# Shaping a minibinder against ribosome-binding factor A

Our target is ribosome-binding factor A, a bacterial protein that helps the small ribosomal subunit mature. The site spans a helix bearing charged side chains, the neighboring strands, and a later helical stretch that runs into a glutamate-rich tail.

Here is the target: MKYRKERLSNLIAEELSKLIVRELEFDGALVTITDVGISHDADFADVKFSVIPSTKAKEVSKIFDQNAGHLQRLLIRKLSMRSIPYIRFEYDPGLEKAQKVEKILLEEGVTEEPKEE

And here is our starting binder, 70 residues long: MEEEERRKRRYRRYKRQYKLYLKLYNEIKKILEEDKSSLSEKEKEYLQKFANTLFYMARATLEAIKEEKQ

In silico complex, binder last:
């Protein structure tokens, strides 16, 4: 029974990452899923995400909130399951807490404009 | 805008995102290998975890690229 929840959270993380890449655009921000946890009663899947730069965190949170229902429906269809836990998005502030790390990543030009092709 | 043009724009976007995820992954790996940055052990642990998730995001983006080719 324990490994079923772990398998479900891993499946949600993998498939939801694919849906996020396809369905959403994050202007000037790089977004990563960092964790998926299934609640004790399996009613909810808490999806944690990080944002670079962290100053975009509120914008990204709004995009997730506005699209949560859409992503939920797509995930249900993709997994071919009768029901899955309700998806909740939660900002992971780990990068903000490690300000030195975020500064290094921003200096590497993670939001740099694409070069001419 | 035609449907084919929208597909081409998505394809270019995915390729750019893929390059960004890989670039960031490689830069993090360089930072961790050099060990000159005066990062704490906690900060190094976070960077290693973050590099792992960047790899997963790159893989997800590559799948999106493959699907747009069809």
């Amino acid at each position: 029974m324990k490994y079923r929840k772990e398998r479900l959270s891993n499946l949600i993380a993998e498939e939801l990452s694919k849906l996020i890449v396809r369905e959403l655009e994050f202007d000037g921000a790089l977004v990563t899923i960092t964790d998926v946890g299934i609640s004790h009663d399996a009613d909810f899947a808490d999806v944690k995400f990080s944002v670079i730069p962290s100053t975009k965190a509120k914008e990204v949170s709004k995009i997730f909130d506005q699209n949560a229902g859409h992503l939920q429906r797509l995930l249900i269809r993709k997994l071919s399951m009768r029901s899955i836990p309700y998806i909740r998005f939660e900002y992971d502030p780990g990068l903000e807490k490690a300000q030195k790390v975020e500064k290094i990543l921003l200096e590497e030009g993670v939001t740099e404009e694409p070069k001419e092709e | 805008m035609e449907e084919e043009e929208r597909r081409k724009r998505r394809y270019r976007r995915y390729k750019r995102q893929y390059k960004l995820y890989l670039k960031l992954y490689n830069e993090i790996k360089k930072i961790l290998e050099e060990d000159k940055s005066s990062l704490s052990e906690k900060e190094k642990e976070y960077l290693q975890k973050f590099a792992n998730t960047l790899f997963y995001m790159a893989r997800a983006t590559l799948e999106a690229i493959k699907e747009e080719k069809q």

The binder meets the target with two helices. Every structure and effect we discuss comes from comparing computed models of the complex, with nothing measured. Replacements are always in the binder, and each variant is judged against the parent sequence, meaning the best design so far.

## The first helix and its surroundings

We begin with K23->F, at a first-helix lysine that only grazes target E108, G109 and E112. The replacement is predicted to be neutral for binding. The ring settles against target E108 while the binder loses contact with target K100, perhaps an even trade. We keep the parent sequence, as we do after any tie or loss.

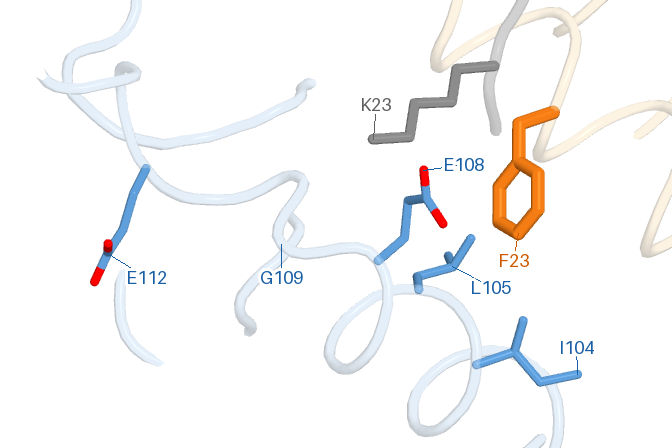
K23->F near target E108, G109 and E112, with the old side chain gray, the new one orange and target residues blue. Each close-up shows one of several predicted models, with close polar atoms joined by dashes; the text counts only contacts that most of the models share.

Next comes L20->I/Y21->F/L24->Q/L39->F. Binder L20 skims target G109 and V110, Y21 touches target L30 and hydrogen-bonds to the V31 backbone, L24 meets target L105, and loop residue L39 meets target K100. What this set does, basically, is leave predicted binding as it was. F21 loses the hydrogen bond but reaches target T32, and Q24 adds target V110, which may compensate.

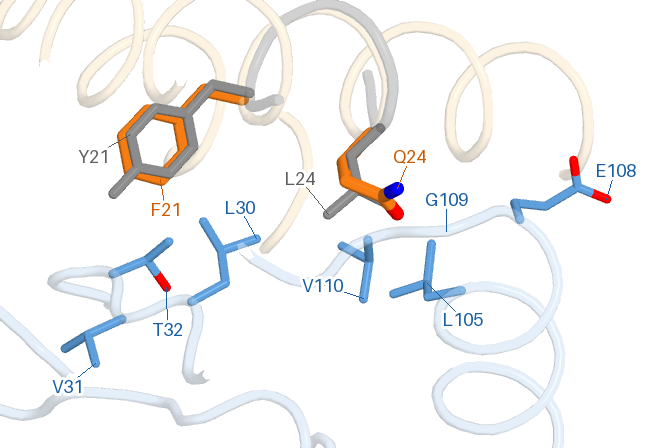
L24->Q and Y21->F among target L30, V31, T32, L105 and V110.

Now take Y21->M/L39->E/Y46->T/T53->L. We have just met Y21 and L39; on the second helix, Y46 lies against target G94 and L95, and T53 against target T34. We examine binding to the target, and the computed result is a loss relative to the parent sequence. The binder cannot be placed reliably, so we have no contacts to explain it.

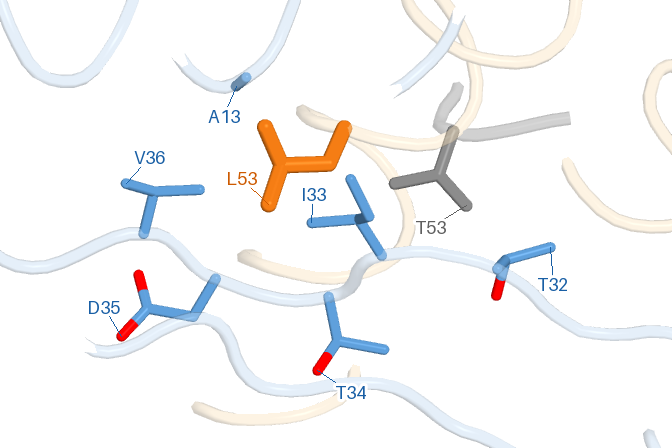
T53->L near target T32, I33 and T34.

In Q17->A/I31->E/Y46->H, we replace a glutamine grazing target V21, an isoleucine resting on target I104, and the tyrosine beside target G94. Carrying these, the binder probably binds no differently from the parent sequence. H46 makes only faint contact, but E31 forms a salt bridge with target K100, and binder K23 with target E108. Charge pairing may offset the lost packing.

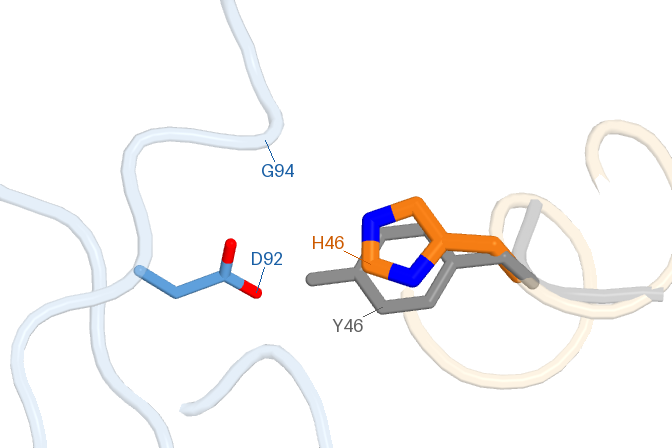
Y46->H near target D92 and G94, with the old binder laid onto the new pose.

Consider R13->I/Y21->W/L47->I/L54->Q. Binder R13 pairs with target E25, Y21 bonds to the target V31 backbone, L47 touches target V101, and L54 brushes target T32. This variant's predicted affinity is maintained. The salt bridge and backbone bond disappear, but I13 and W21 both find target V21, and Q54 hydrogen-bonds to target T32, plausibly making up the difference.

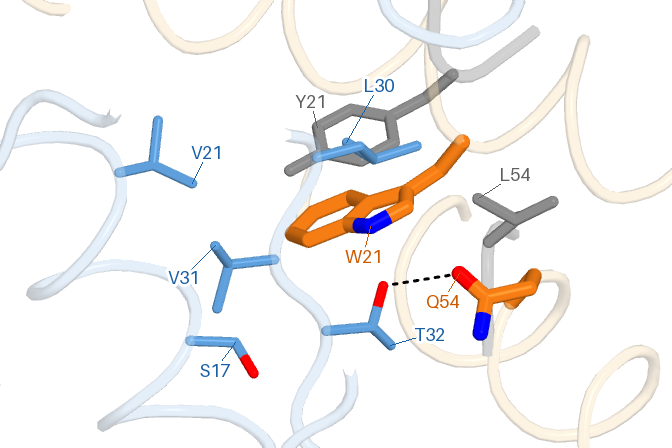
Y21->W and L54->Q with target V21, L30, V31 and T32.

With R16->W/Y21->E/E43->D, we change an arginine without a regular partner, that same tyrosine, and a glutamate touching target V101. Under these replacements, modelled binding is unaffected. W16 lies along the target's tail from E112 to P114, while E21 keeps only target L30 and D43 loses contact. Gains at the tail seem to balance the losses.

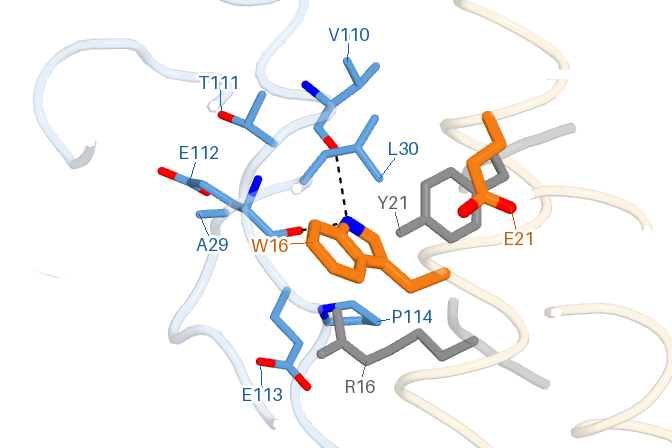
R16->W and Y21->E beside target L30 and tail residues V110 to P114.

## The central strand and the charged rim

In T53->N/M57->D, the threonine starts against target T34, and the methionine against target S17 and T32. The pair is predicted to be neutral for binding. N53 hydrogen-bonds to the backbone of target I33 and T34, and D57 to target S17 and T32. Polar groups must shed water to make such bonds, which may cancel the benefit.

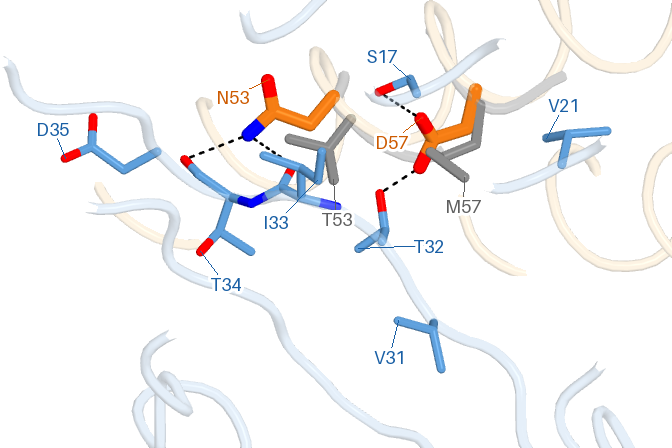
M57->D and T53->N facing target S17, T32, I33 and T34.

Now look at E27->A, where a first-helix glutamate sits against target E108. What E27->A does, basically, is boost predicted binding. The alanine merely brushes target L105, so the likely benefit is relief from repulsion between two negative charges. Because it comes alone, we can credit this replacement, and it enters the parent sequence.

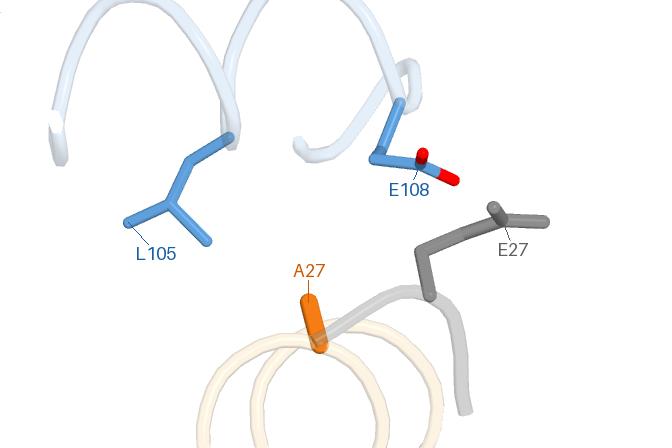
E27->A beside target L105 and E108.

In Y14->D/Q17->R, the tyrosine rests on target V21 and the glutamine lightly touches target E112. When we examine binding, the prediction is a loss against the parent sequence. R17 gains a salt bridge to target E25 and backbone hydrogen bonds, but D14 hardly reaches target V21, and binder R10 comes close to target R22. Lost aromatic packing and that repulsion may outweigh the new bonds.

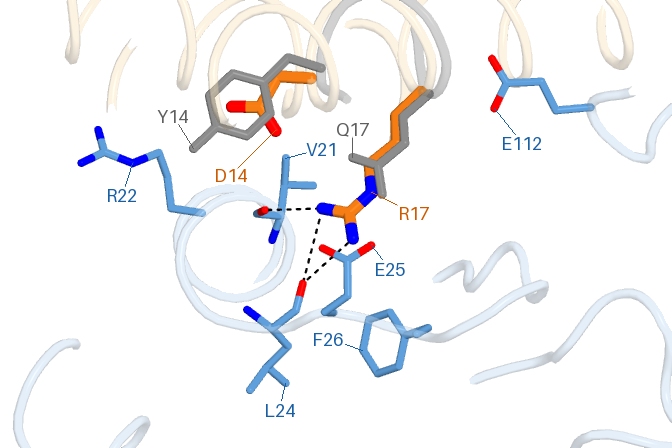
Q17->R and Y14->D near target V21, R22, L24 and E25.

Take L39->N/E43->M/Y46->Q/E63->R. Binder L39 and E43 graze target V101 and A98, respectively; Y46 covers target D92, G94 and L95, hydrogen-bonding to the aspartate; and E63 pairs with target K18. Carrying these, the binder is expected to bind far more weakly than the parent sequence. Q46 gives up the tyrosine's patch, and R63, although it pairs with target E14, puts positive charge beside target K18. Either could contribute.

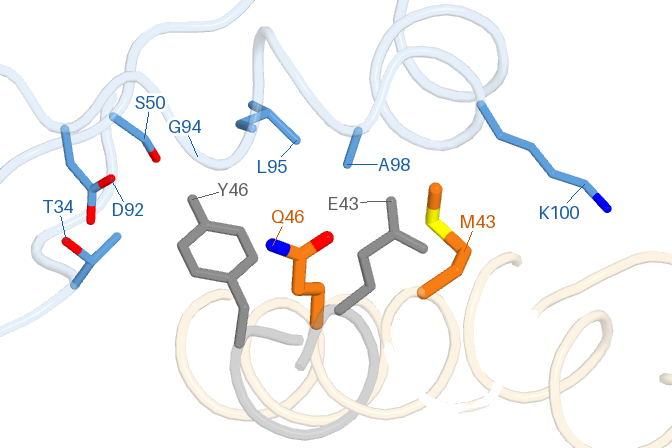
Y46->Q and E43->M near target D92, G94, L95 and A98.

## The target's tail and the middle of the site

We turn to L20->Q/I28->V/F50->Y. Binder L20 touches target L30 and V110 through E112, I28 now has no consistent partner, and F50 lies on target T32, T34 and L95. This variant's predicted affinity increases, and all three replacements go forward. Q20 hydrogen-bonds to the backbone of target T111 and E112 and reaches P114, V28 meets target L105, and Y50 contacts target T32, S50 and L95. Securing the tail is an attractive explanation, though we cannot separate the three.

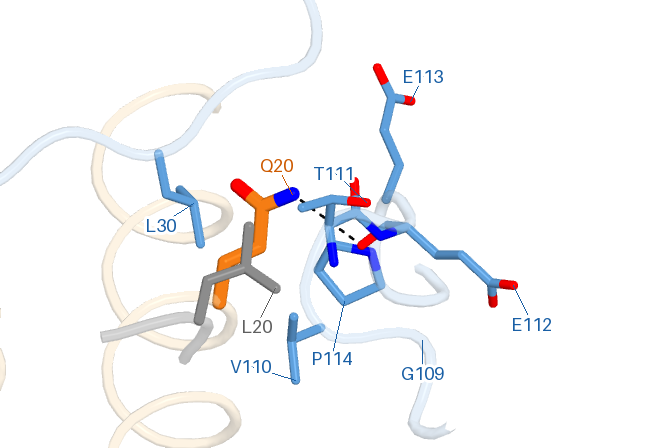
L20->Q with target L30, T111, E112 and P114.

Next is Y14->G/K49->I/A60->E/E67->D. Binder Y14 covers target V21 and R22, K49 skims target T34 and D92, A60 touches target K18, and E67 pairs with target R22. Under this set, computed binding is worse. G14 loses contact, E60 brings negative charge near target E14, and D67 scarcely reaches target R22. Together these suggest a poorer fit along the target's charged helix.

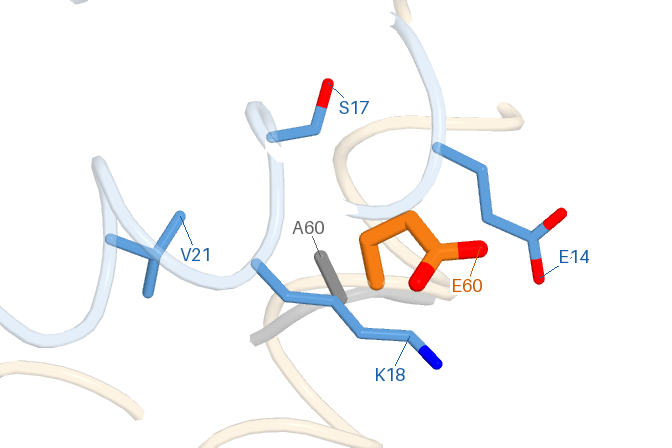
A60->E among target E14, S17, K18 and V21.

In L24->M/L39->E/M57->Q, L24 nestles among target L30, I52, L105 and V110, L39 grazes target V101, and M57 lies on target S17 and T32. The combination is predicted to be unfavorable for binding. M24 loses target L105, while Q57 hydrogen-bonds to target S17 but leaves T32. Earlier tolerated replacements at these two positions kept both contacts, so their loss may matter, though E39 could also contribute.

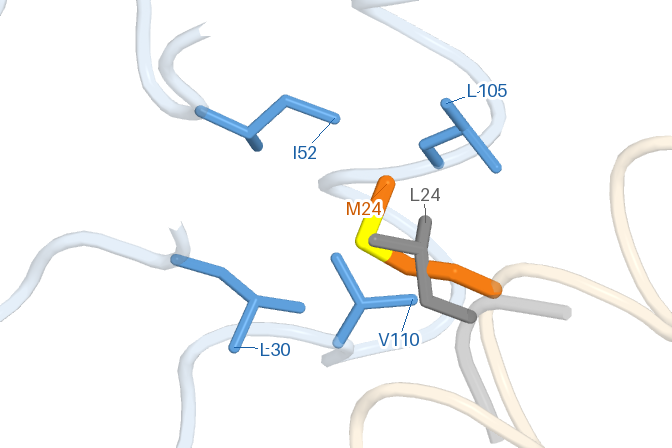
L24->M among target L30, I52, L105 and V110.

With K19->R/Y50->G, we replace a lysine against target P114 and the tyrosine spanning target T32, S50 and L95. What this does, basically, is reduce predicted binding sharply. R19 still touches the proline, but G50 has no lasting contact, and binder Q20 and V28 lose some packing too. Removing the ring is the likelier cause, since glycine leaves a gap and tends to destabilize helices.

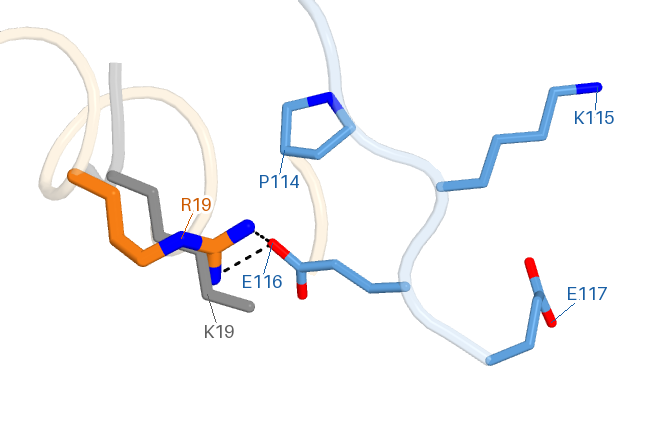
K19->R beside target P114, K115, E116 and E117.

Then comes K49->L, at the lysine skimming target T34 and D92. We examine binding again, and the computed result is parity with the parent sequence. Leucine only brushes target T34, apparently too peripheral to gain from being hydrophobic. We keep the lysine.

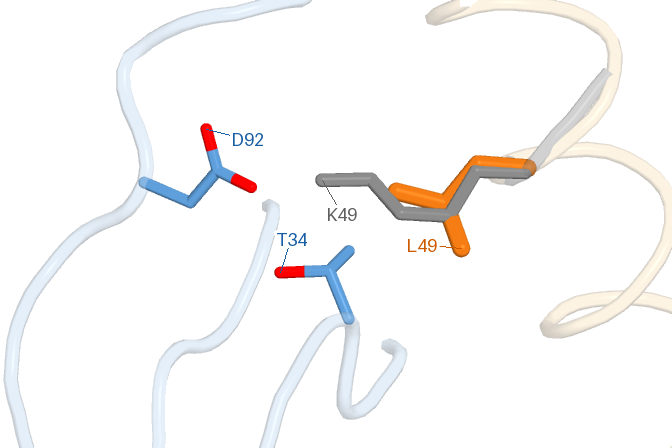
K49->L near target T34 and D92.

Consider T53->A/L54->I. Both old residues lie against target T32; the threonine also hydrogen-bonds to it and touches target I33. Carrying this pair, the binder is predicted to bind more strongly, and it becomes the parent sequence. A53 rests on target T34, I54 eases away from target T32, and binder K23 gains target G109. These contacts don't readily explain the gain, although alanine's preference for helices may help.

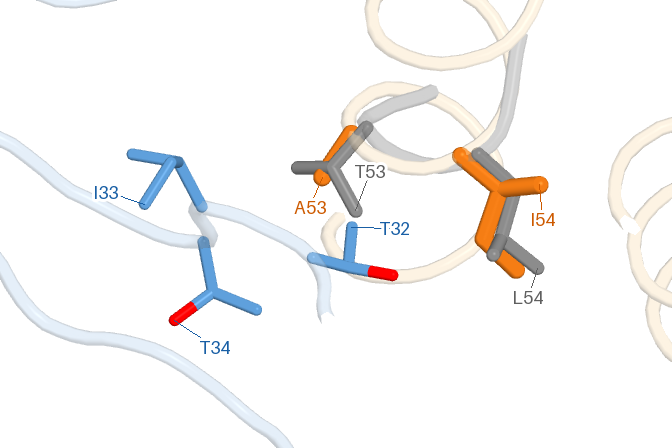
T53->A and L54->I facing target T32, I33 and T34.

## The flanks of the binder's helices

In Q17->L/D35->L/Y56->K/E67->D, Q17 grazes target V21, D35 and Y56 lack regular partners, and E67 pairs with target R22. This variant's modelled affinity increases, and we carry all four forward. L17 sits against target V21, L35 brushes target I104, K56 remains free, and D67 keeps the salt bridge. Hydrophobic contact with the valine is a plausible reason, though no variant isolates it.

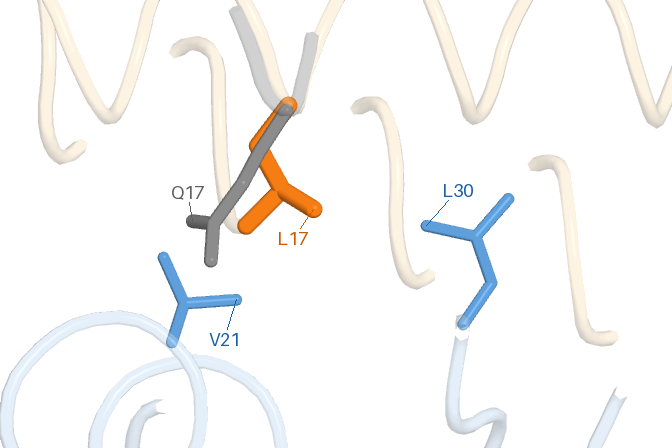
Q17->L near target V21 and L30.

Now take R16->N/K19->H/Q20->D/V28->W. Binder R16, K19 and Q20 all touch target P114, with R16 also pairing with target E116 and Q20 bonding to the tail's backbone; V28 meets target L105. Under these replacements, predicted binding is far worse. W28 reaches target L95 and V101 as well, but the other three let go of the tail. Aspartate cannot donate glutamine's hydrogen bonds, and a more negative surface probably suits this acidic tail poorly. The tryptophan's bulk may also play a part.

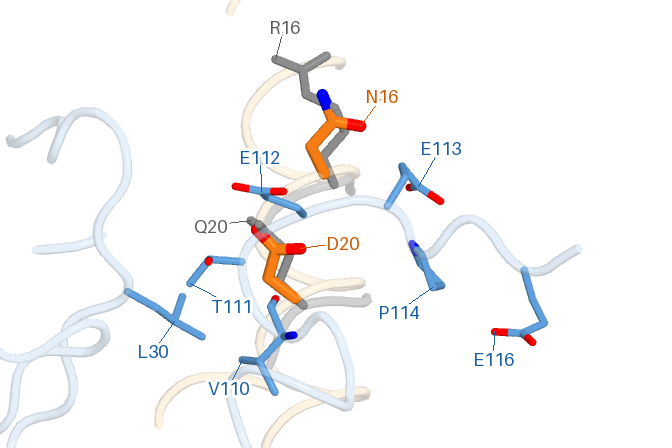
Q20->D and R16->N near target L30, T111, E112, P114 and E116.

## The interface as a whole

Our best design carries Q17->L/L20->Q/E27->A/I28->V/D35->L/F50->Y/T53->A/L54->I/Y56->K/E67->D. It is predicted to bind far better than the start, with a confidently modelled interface.

Here is its sequence: MEEEERRKRRYRRYKRLYKQYLKLYNAVKKILEELKSSLSEKEKEYLQKYANAIFKMARATLEAIKDEKQ

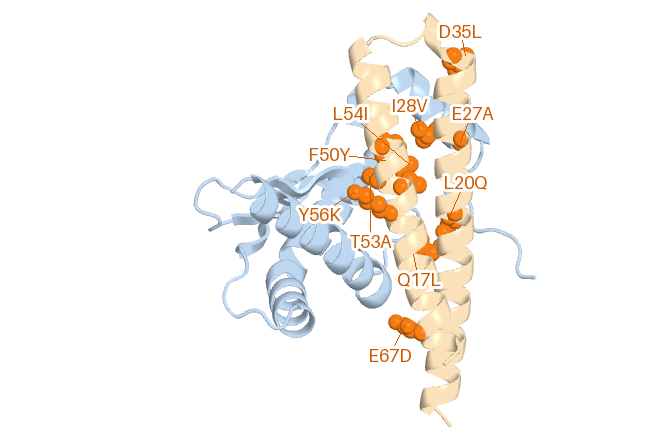
The whole final complex, with the target pale blue, the binder pale orange and side chains that differ from the start as orange spheres.

So what does this target want? Most replacements come in groups, so the answer is partly inference. The predictions favor a hydrophobic center, with binder L24, V28, I31 and L47 covering the surface formed by target L30, I52, V101, I104 and L105. Beside it, they favor aromatic rings at binder positions 46 and 50, a small residue at 53, and a side chain at 57 that reaches both target S17 and T32. Binder position 21 accepts quite varied side chains.

Along the tail, the predictions favor binder Q20 as a hydrogen-bond donor, supported by positive R16 and K19. Along the charged helix, they favor binder Y14 and L17 around target V21, a small residue at 60, and acids at 63 and 67 facing target K18 and R22.

They argue against stripping the rings from binder positions 14 or 50, releasing the tail, or putting like charges beside target E108, E14 or K18. Extra hydrogen bonds alone are no promise of better predicted binding, particularly when they cost existing packing.